Editing a minibinder against a KaiC-like domain-containing protein

The target, a KaiC-like domain-containing protein from Methanomicrobiales: MAFPLPELKEDEIYLVVASASNIRNKNIELIKELLAKDYYVLVITTNQPYDILKKNYEKEGIAMEKIFVVDTVTKYAMGHDHEPVKNCRFVNNPADLTGIGIAVTESLSELQGKKVSLLLDSVNSMLIYITSHHITKFVHFISNKLRLMNFSGIFLVVEKGLDPDVLTQLITFVDEVIDVDKIPKDET

The starting binder, 65 residues long: MSRIEKALKREIREFRQSSDDSEAKRRLLRVLEDLLEKLESGDADGRSVFLMAQFALDLIEFSRN

Predicted complex (target, then binder):
Amino acid sequence: MAFPLPELKEDEIYLVVASASNIRNKNIELIKELLAKDYYVLVITTNQPYDILKKNYEKEGIAMEKIFVVDTVTKYAMGHDHEPVKNCRFVNNPADLTGIGIAVTESLSELQGKKVSLLLDSVNSMLIYITSHHITKFVHFISNKLRLMNFSGIFLVVEKGLDPDVLTQLITFVDEVIDVDKIPKDET
Amino acid sequence: MSRIEKALKREIREFRQSSDDSEAKRRLLRVLEDLLEKLESGDADGRSVFLMAQFALDLIEFSRN
């Protein structure tokens, strides 16, 4: 149920669980809710290159001026550098945790003084290339730093195809879990 | 000079002396230099810059593990 909330608090970290068929729509829905609450959004994309993400957002009426992107897909997919894009930083591949961390730091430095939410879409693609241990350490590190900086964060995952033990660990790092595909009634 | 400023100066010195030419290290060096400049100038939002500098330093430590 969406009361006039869910209210995203400045230092709250969320794990949003979706199906593979729904995850792209949930990304867009989350962006719209964040923008409606005056957030700048830093999107880390591990499954959509920037050009596709931008096209999809614009098709849905999302204005891009408050969207910052860390793109882990384009360089890997194209095999060469993308032309410079304002508010987008390109990282070598979805497993480059150091590169992602640096790009996040660069983006957050530009957003000083703004109300910011970080959206990671999604953990699943990263697990193709790196161990669950490394990604859970990274998510824990990022979530703690976001809280300290009074930023919110959203980790978007597809439950199917994710090790239940990894999901359980991620749940312990966040303040709230939202399972957007479950019907509140009769889901036992 | 704050502990954060001293730590930033040390890391910047270390990176400048390194023969490492990686893009990641060059980008991180630029972030550290920008943050140090903002802290030394006193013109920026001091608390936000302080937390971001600490984040950058902690990222260096994270990347070493």

Helices 2 and 3 of the binder lie against a mostly helical site on the target, running from Leu97 to Ser109 and from Lys137 to Met149. The target offers nonpolar side chains here, including Ile102, Leu108, Phe141 and Met149, with the charged Lys75, Glu106 and Lys145 alongside and Gln112 and Phe151 in adjoining loops. All structures and binding outcomes here are computed, not measured.

Each trial makes an edit to the current lead, meaning the best design so far. At first, that is the starting binder.

Trial 1. Does the E23Q variant still hold onto the target as well as before?

Prediction: Yes, about as well. In binder helix 2, Glu23 forms a salt bridge with target Lys75, whereas the neutral glutamine only grazes that lysine. The charge pair seems to contribute little by itself. The edit is not kept.

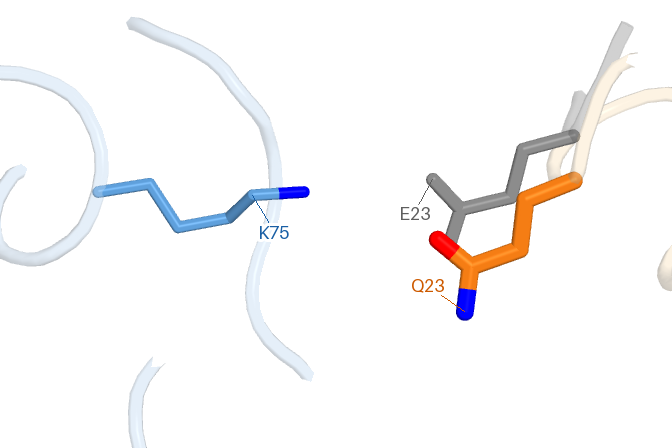
E23Q beside target Lys75, with the old side chain in gray, the new one in orange and the target in blue. Only one of the repeated predictions is pictured each time, with dashes for its possible hydrogen bonds; a bond that most other predictions lack is treated as absent in the text.

Trial 2. Is the A24I variant a stronger or weaker binder than the current lead?

Prediction: Neither, about on par with it. Ala24 in binder helix 2 scarcely reaches target Ile102. Isoleucine rests against both Ile102 and Thr98, but the added contact brings no clear predicted benefit, so alanine stays.

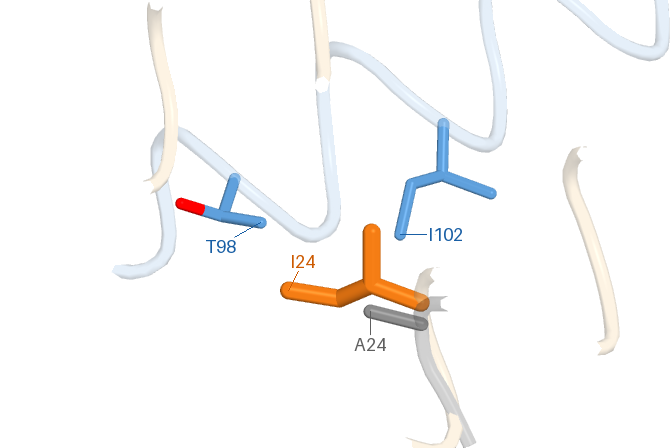
A24I with target Thr98 and Ile102, the old binder overlaid on the new pose.

Trial 3. Imagine a binder that differs from the current lead only by E23K. How would its affinity compare?

Prediction: Lower affinity. The salt bridge to target Lys75 disappears, and the new lysine finds no lasting partner. Binder Arg27 also ceases to sit near the similarly charged target Arg89. Since glutamine gives up the same bridge without a clear cost, the likely problem is placing a positive charge near Lys75. Glu23 stays.

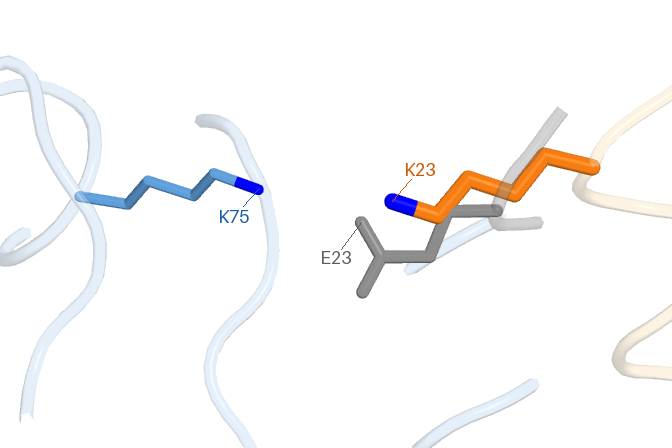
E23K beside target Lys75.

Trial 4. How does V31Y look for binding?

Prediction: Very poor; binding deteriorates sharply. Val31 in binder helix 2 sits against target Glu106. With tyrosine there, the binder cannot be placed reliably, so there are no new contacts to interpret. A large ring may simply not fit the space that valine occupies. The edit is dropped.

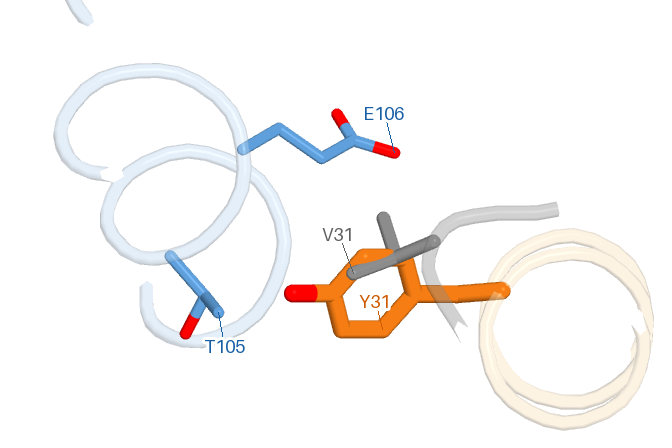
V31Y with target Thr105 and Glu106.

Trial 5. Does the L35K variant hold onto the target as well as the current lead does?

Prediction: No, it holds on less well. Leu35 in binder helix 2 only brushes target Ser109 and Gln112. Lysine hydrogen-bonds to both, and binder Ser48 gains hydrogen bonds to Gln112 too. These gains do not explain the result, though the cost of drawing a charged group partly out of water may outweigh them. Leucine stays.

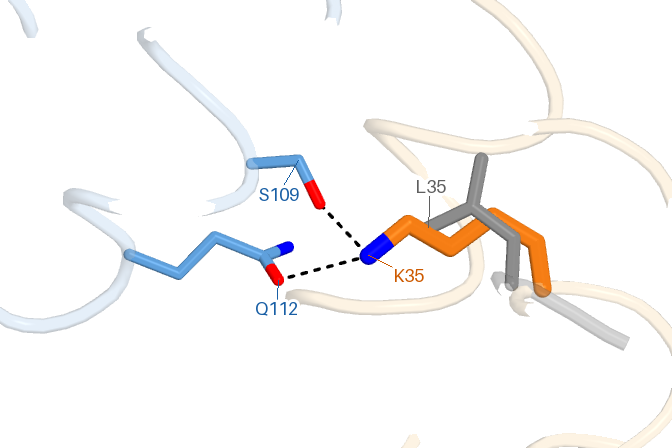
L35K with target Ser109 and Gln112.

Trial 6. Is the L28A variant a stronger or weaker binder than the current lead?

Prediction: Much weaker. Leu28 in binder helix 2 makes a nonpolar contact with target Ile102, and the alanine variant has no dependable bound arrangement. Shortening the side chain probably leaves a hollow at the interface and may also loosen the binder's own core. The edit is discarded.

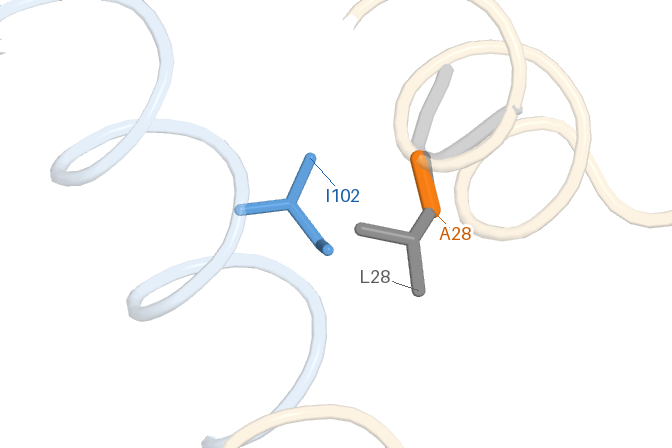
L28A beside target Ile102.

Trial 7. Suppose V49R is the only change to the current lead. How would affinity compare?

Prediction: Far lower affinity. Val49 in binder helix 3 makes only glancing contact with target Gln112, yet with arginine the binder's position becomes uncertain. So faint a contact does not account for the loss; perhaps the long, charged side chain disturbs how the binder's helices fit together. Valine stays.

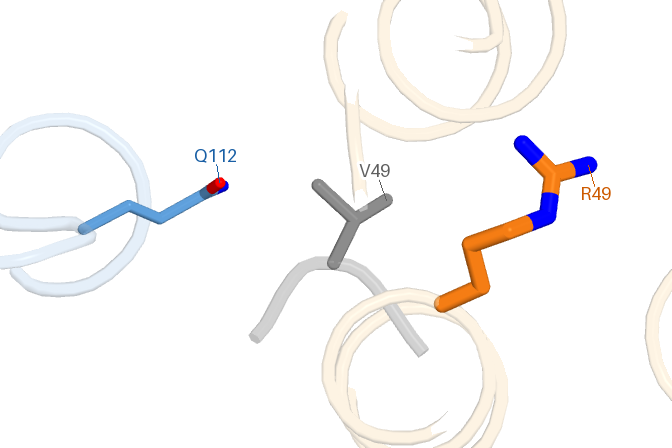
V49R near target Gln112, the variant overlaid on the earlier design's pose.

Trial 8. How does D58Q look for binding?

Prediction: Poor; binding deteriorates. Asp58 in binder helix 3 lies against target Phe141 and Lys145 and forms a salt bridge with the lysine. Glutamine still meets Phe141 but offers Lys145 only a hydrogen bond, and binder Phe62 loses its contact with Phe141. A neutral partner appears to be an incomplete substitute for the negative charge, and the edit is dropped.

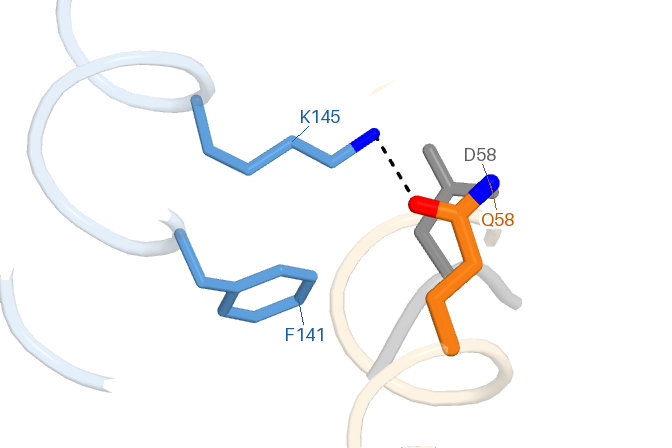
D58Q with target Phe141 and Lys145.

Trial 9. With L59W, does the binder still hold on as well as before?

Prediction: No, its hold is weaker. Leu59 in binder helix 3 nestles against target Gly101, Ile102 and Phe141. Tryptophan keeps Gly101 and Phe141 and extends to Leu97, Thr98 and Phe138, but gives up Ile102. The fit of the smaller side chain seems to matter more than a wider reach. Leucine stays.

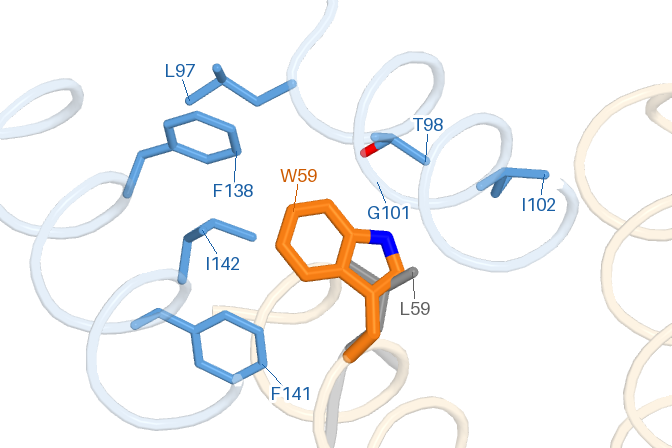
L59W among target Leu97, Thr98, Gly101, Ile102, Phe138 and Phe141.

Trial 10. Is the S48Y variant a stronger or weaker binder than the current lead?

Prediction: Much stronger. Ser48, early in binder helix 3, hardly reaches target Gln112 and Gly113. Tyrosine settles against target Leu108, Gln112, Met149 and Phe151 and hydrogen-bonds to the backbone of Leu108. The gain plausibly comes from a ring that covers a largely nonpolar patch while its hydroxyl finds a polar partner.

Elsewhere, binder Phe62 picks up target Leu97, binder Met52 loses target Ser109, and binder Arg27 is no longer close to target Arg89. The S48Y variant becomes the current lead.

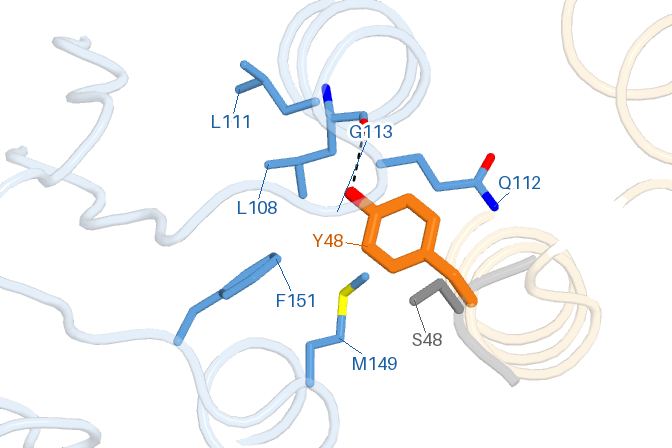
S48Y among target Leu108, Leu111, Gln112, Gly113, Met149 and Phe151.

Trial 11. Imagine a version that differs from the current lead only by M52L. How would its affinity compare?

Prediction: Higher affinity. Met52 in binder helix 3 contacts target Thr105, Leu108 and Met149. Leucine keeps Thr105 and Leu108 and trades Met149 for Ser109. Branched and less flexible, it may fit this target helix with less freedom to lose on binding. The current lead now carries S48Y+M52L.

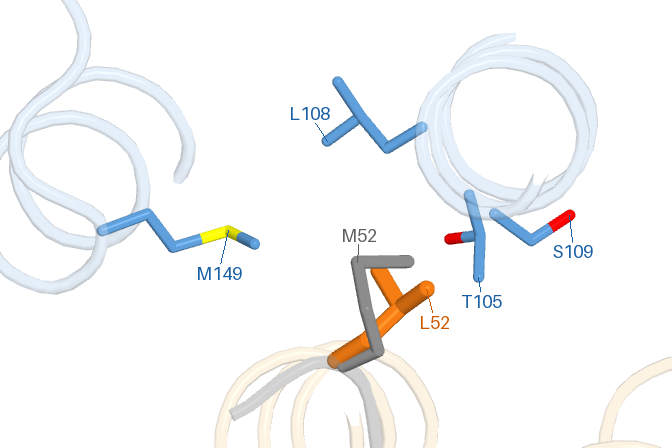
M52L with target Thr105, Leu108, Ser109 and Met149.

Trial 12. How does L51K look for binding?

Prediction: Unremarkable, with binding roughly unchanged. Leu51 in binder helix 3 leans on target Met149. Lysine preserves that contact, presumably through its hydrocarbon stem, and adds a hydrogen bond to the backbone of target Leu148. Meanwhile, binder Phe55 loses touch with target Ile142. Gain and loss may cancel, and the edit is not carried forward.

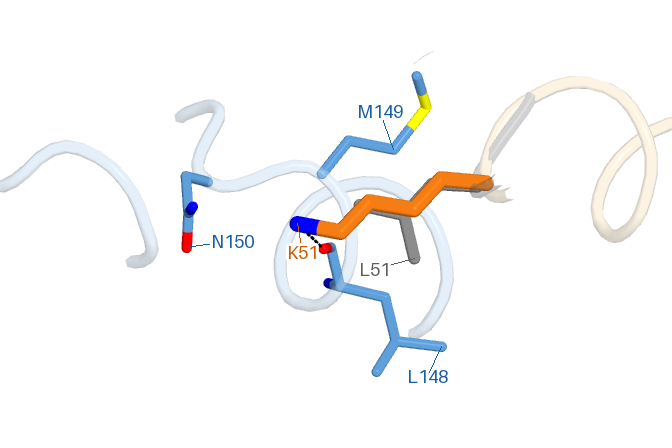
L51K with target Leu148, Met149 and Asn150.

Trial 13. Does the R27P variant still hold onto the target as well as the current lead?

Prediction: No, it holds on less well. Although near the positive target Lys75, Arg27 in binder helix 2 forms a salt bridge with target Glu106 and a hydrogen bond to the backbone of target Phe90. Proline makes neither and merely skims target Ile102. Binder Glu23 also loses its bridge to Lys75, while binder Asp45 swaps close packing with target Gln112 for a backbone hydrogen bond. The lost polar links and proline's tendency to disrupt helices could both contribute. Arginine stays.

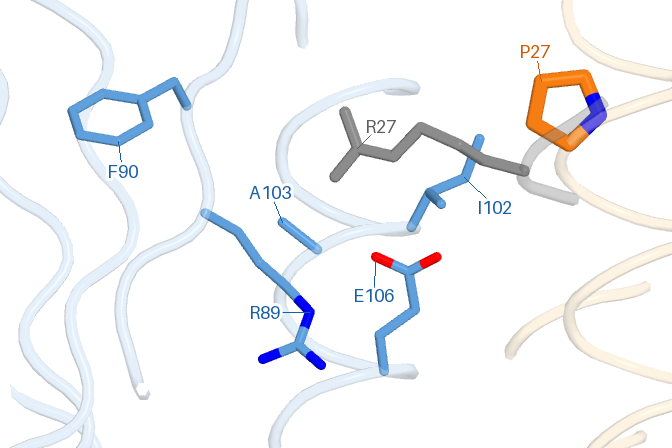
R27P with target Arg89, Phe90, Ile102, Ala103 and Glu106.

Trial 14. Is the D58Y variant a stronger or weaker binder than the current lead?

Prediction: Much weaker. Tyrosine keeps binder Asp58's contact with target Phe141 but no longer engages target Lys145. Binder Glu23 and Arg27 lose their respective links to target Lys75 and Phe90, and Arg27 leaves the vicinity of Lys75. New contacts of binder Arg27, Val31 and Phe55 with target Ile102, Thr105 and Gly101, respectively, do not compensate. Together with D58Q, this suggests that the charge pair with Lys145 matters. Aspartate stays.

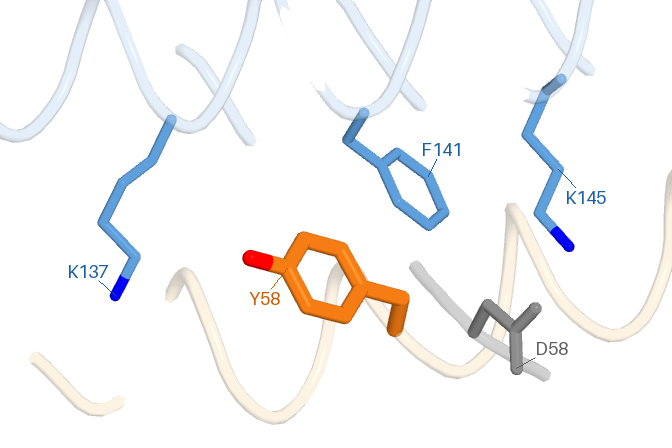
D58Y with target Lys137, Phe141 and Lys145.

Trial 15. Picture the current lead with A56K as its only change. How would affinity compare?

Prediction: Far lower affinity. Ala56 in binder helix 3 lies just within reach of target Thr105, and the lysine variant yields no trustworthy model of the complex. The alanine probably occupies a tight space that cannot take a long, charged side chain. The edit is dropped.

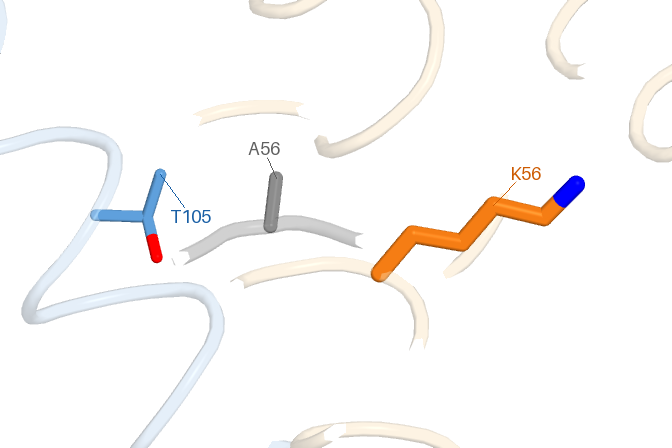
A56K near target Thr105, the variant overlaid on the earlier design's pose.

Trial 16. How does L59Y look for binding?

Prediction: Very poor; binding deteriorates greatly. Tyrosine retains binder Leu59's contacts with target Gly101 and Phe141, adds Leu97 and Thr98, and hydrogen-bonds to the Leu97 backbone. Like tryptophan, however, it loses Ile102.

Binder Glu23 loses its bridge to target Lys75, binder Arg27 leaves target Lys75 and Phe90 for Ile102, and binder Asp45 gains a backbone hydrogen bond with target Gln112. Both aromatic replacements point to a space better shaped for leucine, which stays.

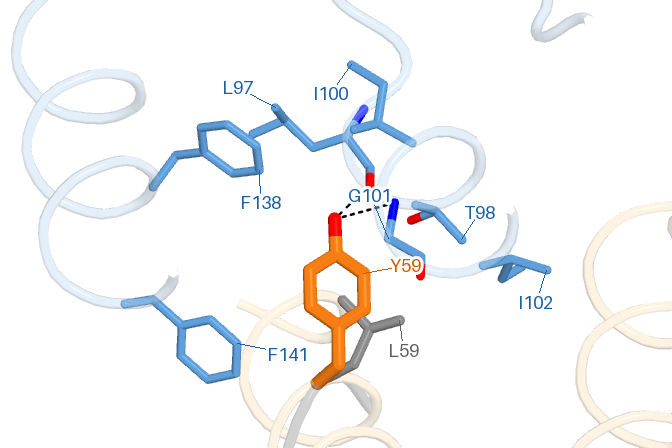
L59Y among target Leu97, Thr98, Gly101, Ile102, Phe138 and Phe141.

The best design overall carries S48Y+M52L. Its interface is modelled with confidence, and it is predicted to bind far better than the starting binder.

Its sequence: MSRIEKALKREIREFRQSSDDSEAKRRLLRVLEDLLEKLESGDADGRYVFLLAQFALDLIEFSRN

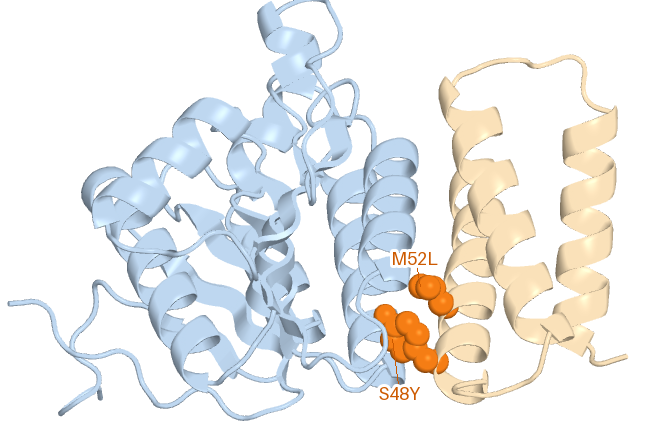
The whole final complex, with the target in pale blue, the binder in pale orange and the S48Y+M52L side chains as orange spheres.

For this target, the predictions favor a largely nonpolar face on binder helix 3. Tyrosine at position 48 covers the target patch around Leu108, Met149 and Phe151 and bonds to the backbone. With it in place, leucine is preferred to methionine at 52, and leucine suits 59 better than tyrosine does. Binder Phe55 and Phe62 both meet target Phe141, though no trial tests them. On binder helix 2, the predictions favor keeping the medium-sized, nonpolar Leu28 and Val31.

They also favor a negative charge at binder position 58, facing target Lys145, and keeping binder Arg27 opposite target Glu106. The binder has more latitude at 23, 24 and 51, which accept glutamine, isoleucine and lysine, respectively.

The changes to avoid in the binder are large rings at 31, 58 and 59, alanine at 28, proline at 27, and positive side chains at 23, 35, 49 and 56. Extra contacts or hydrogen bonds alone do not ensure better predicted binding; they appear to help when the side chain also fits the available space.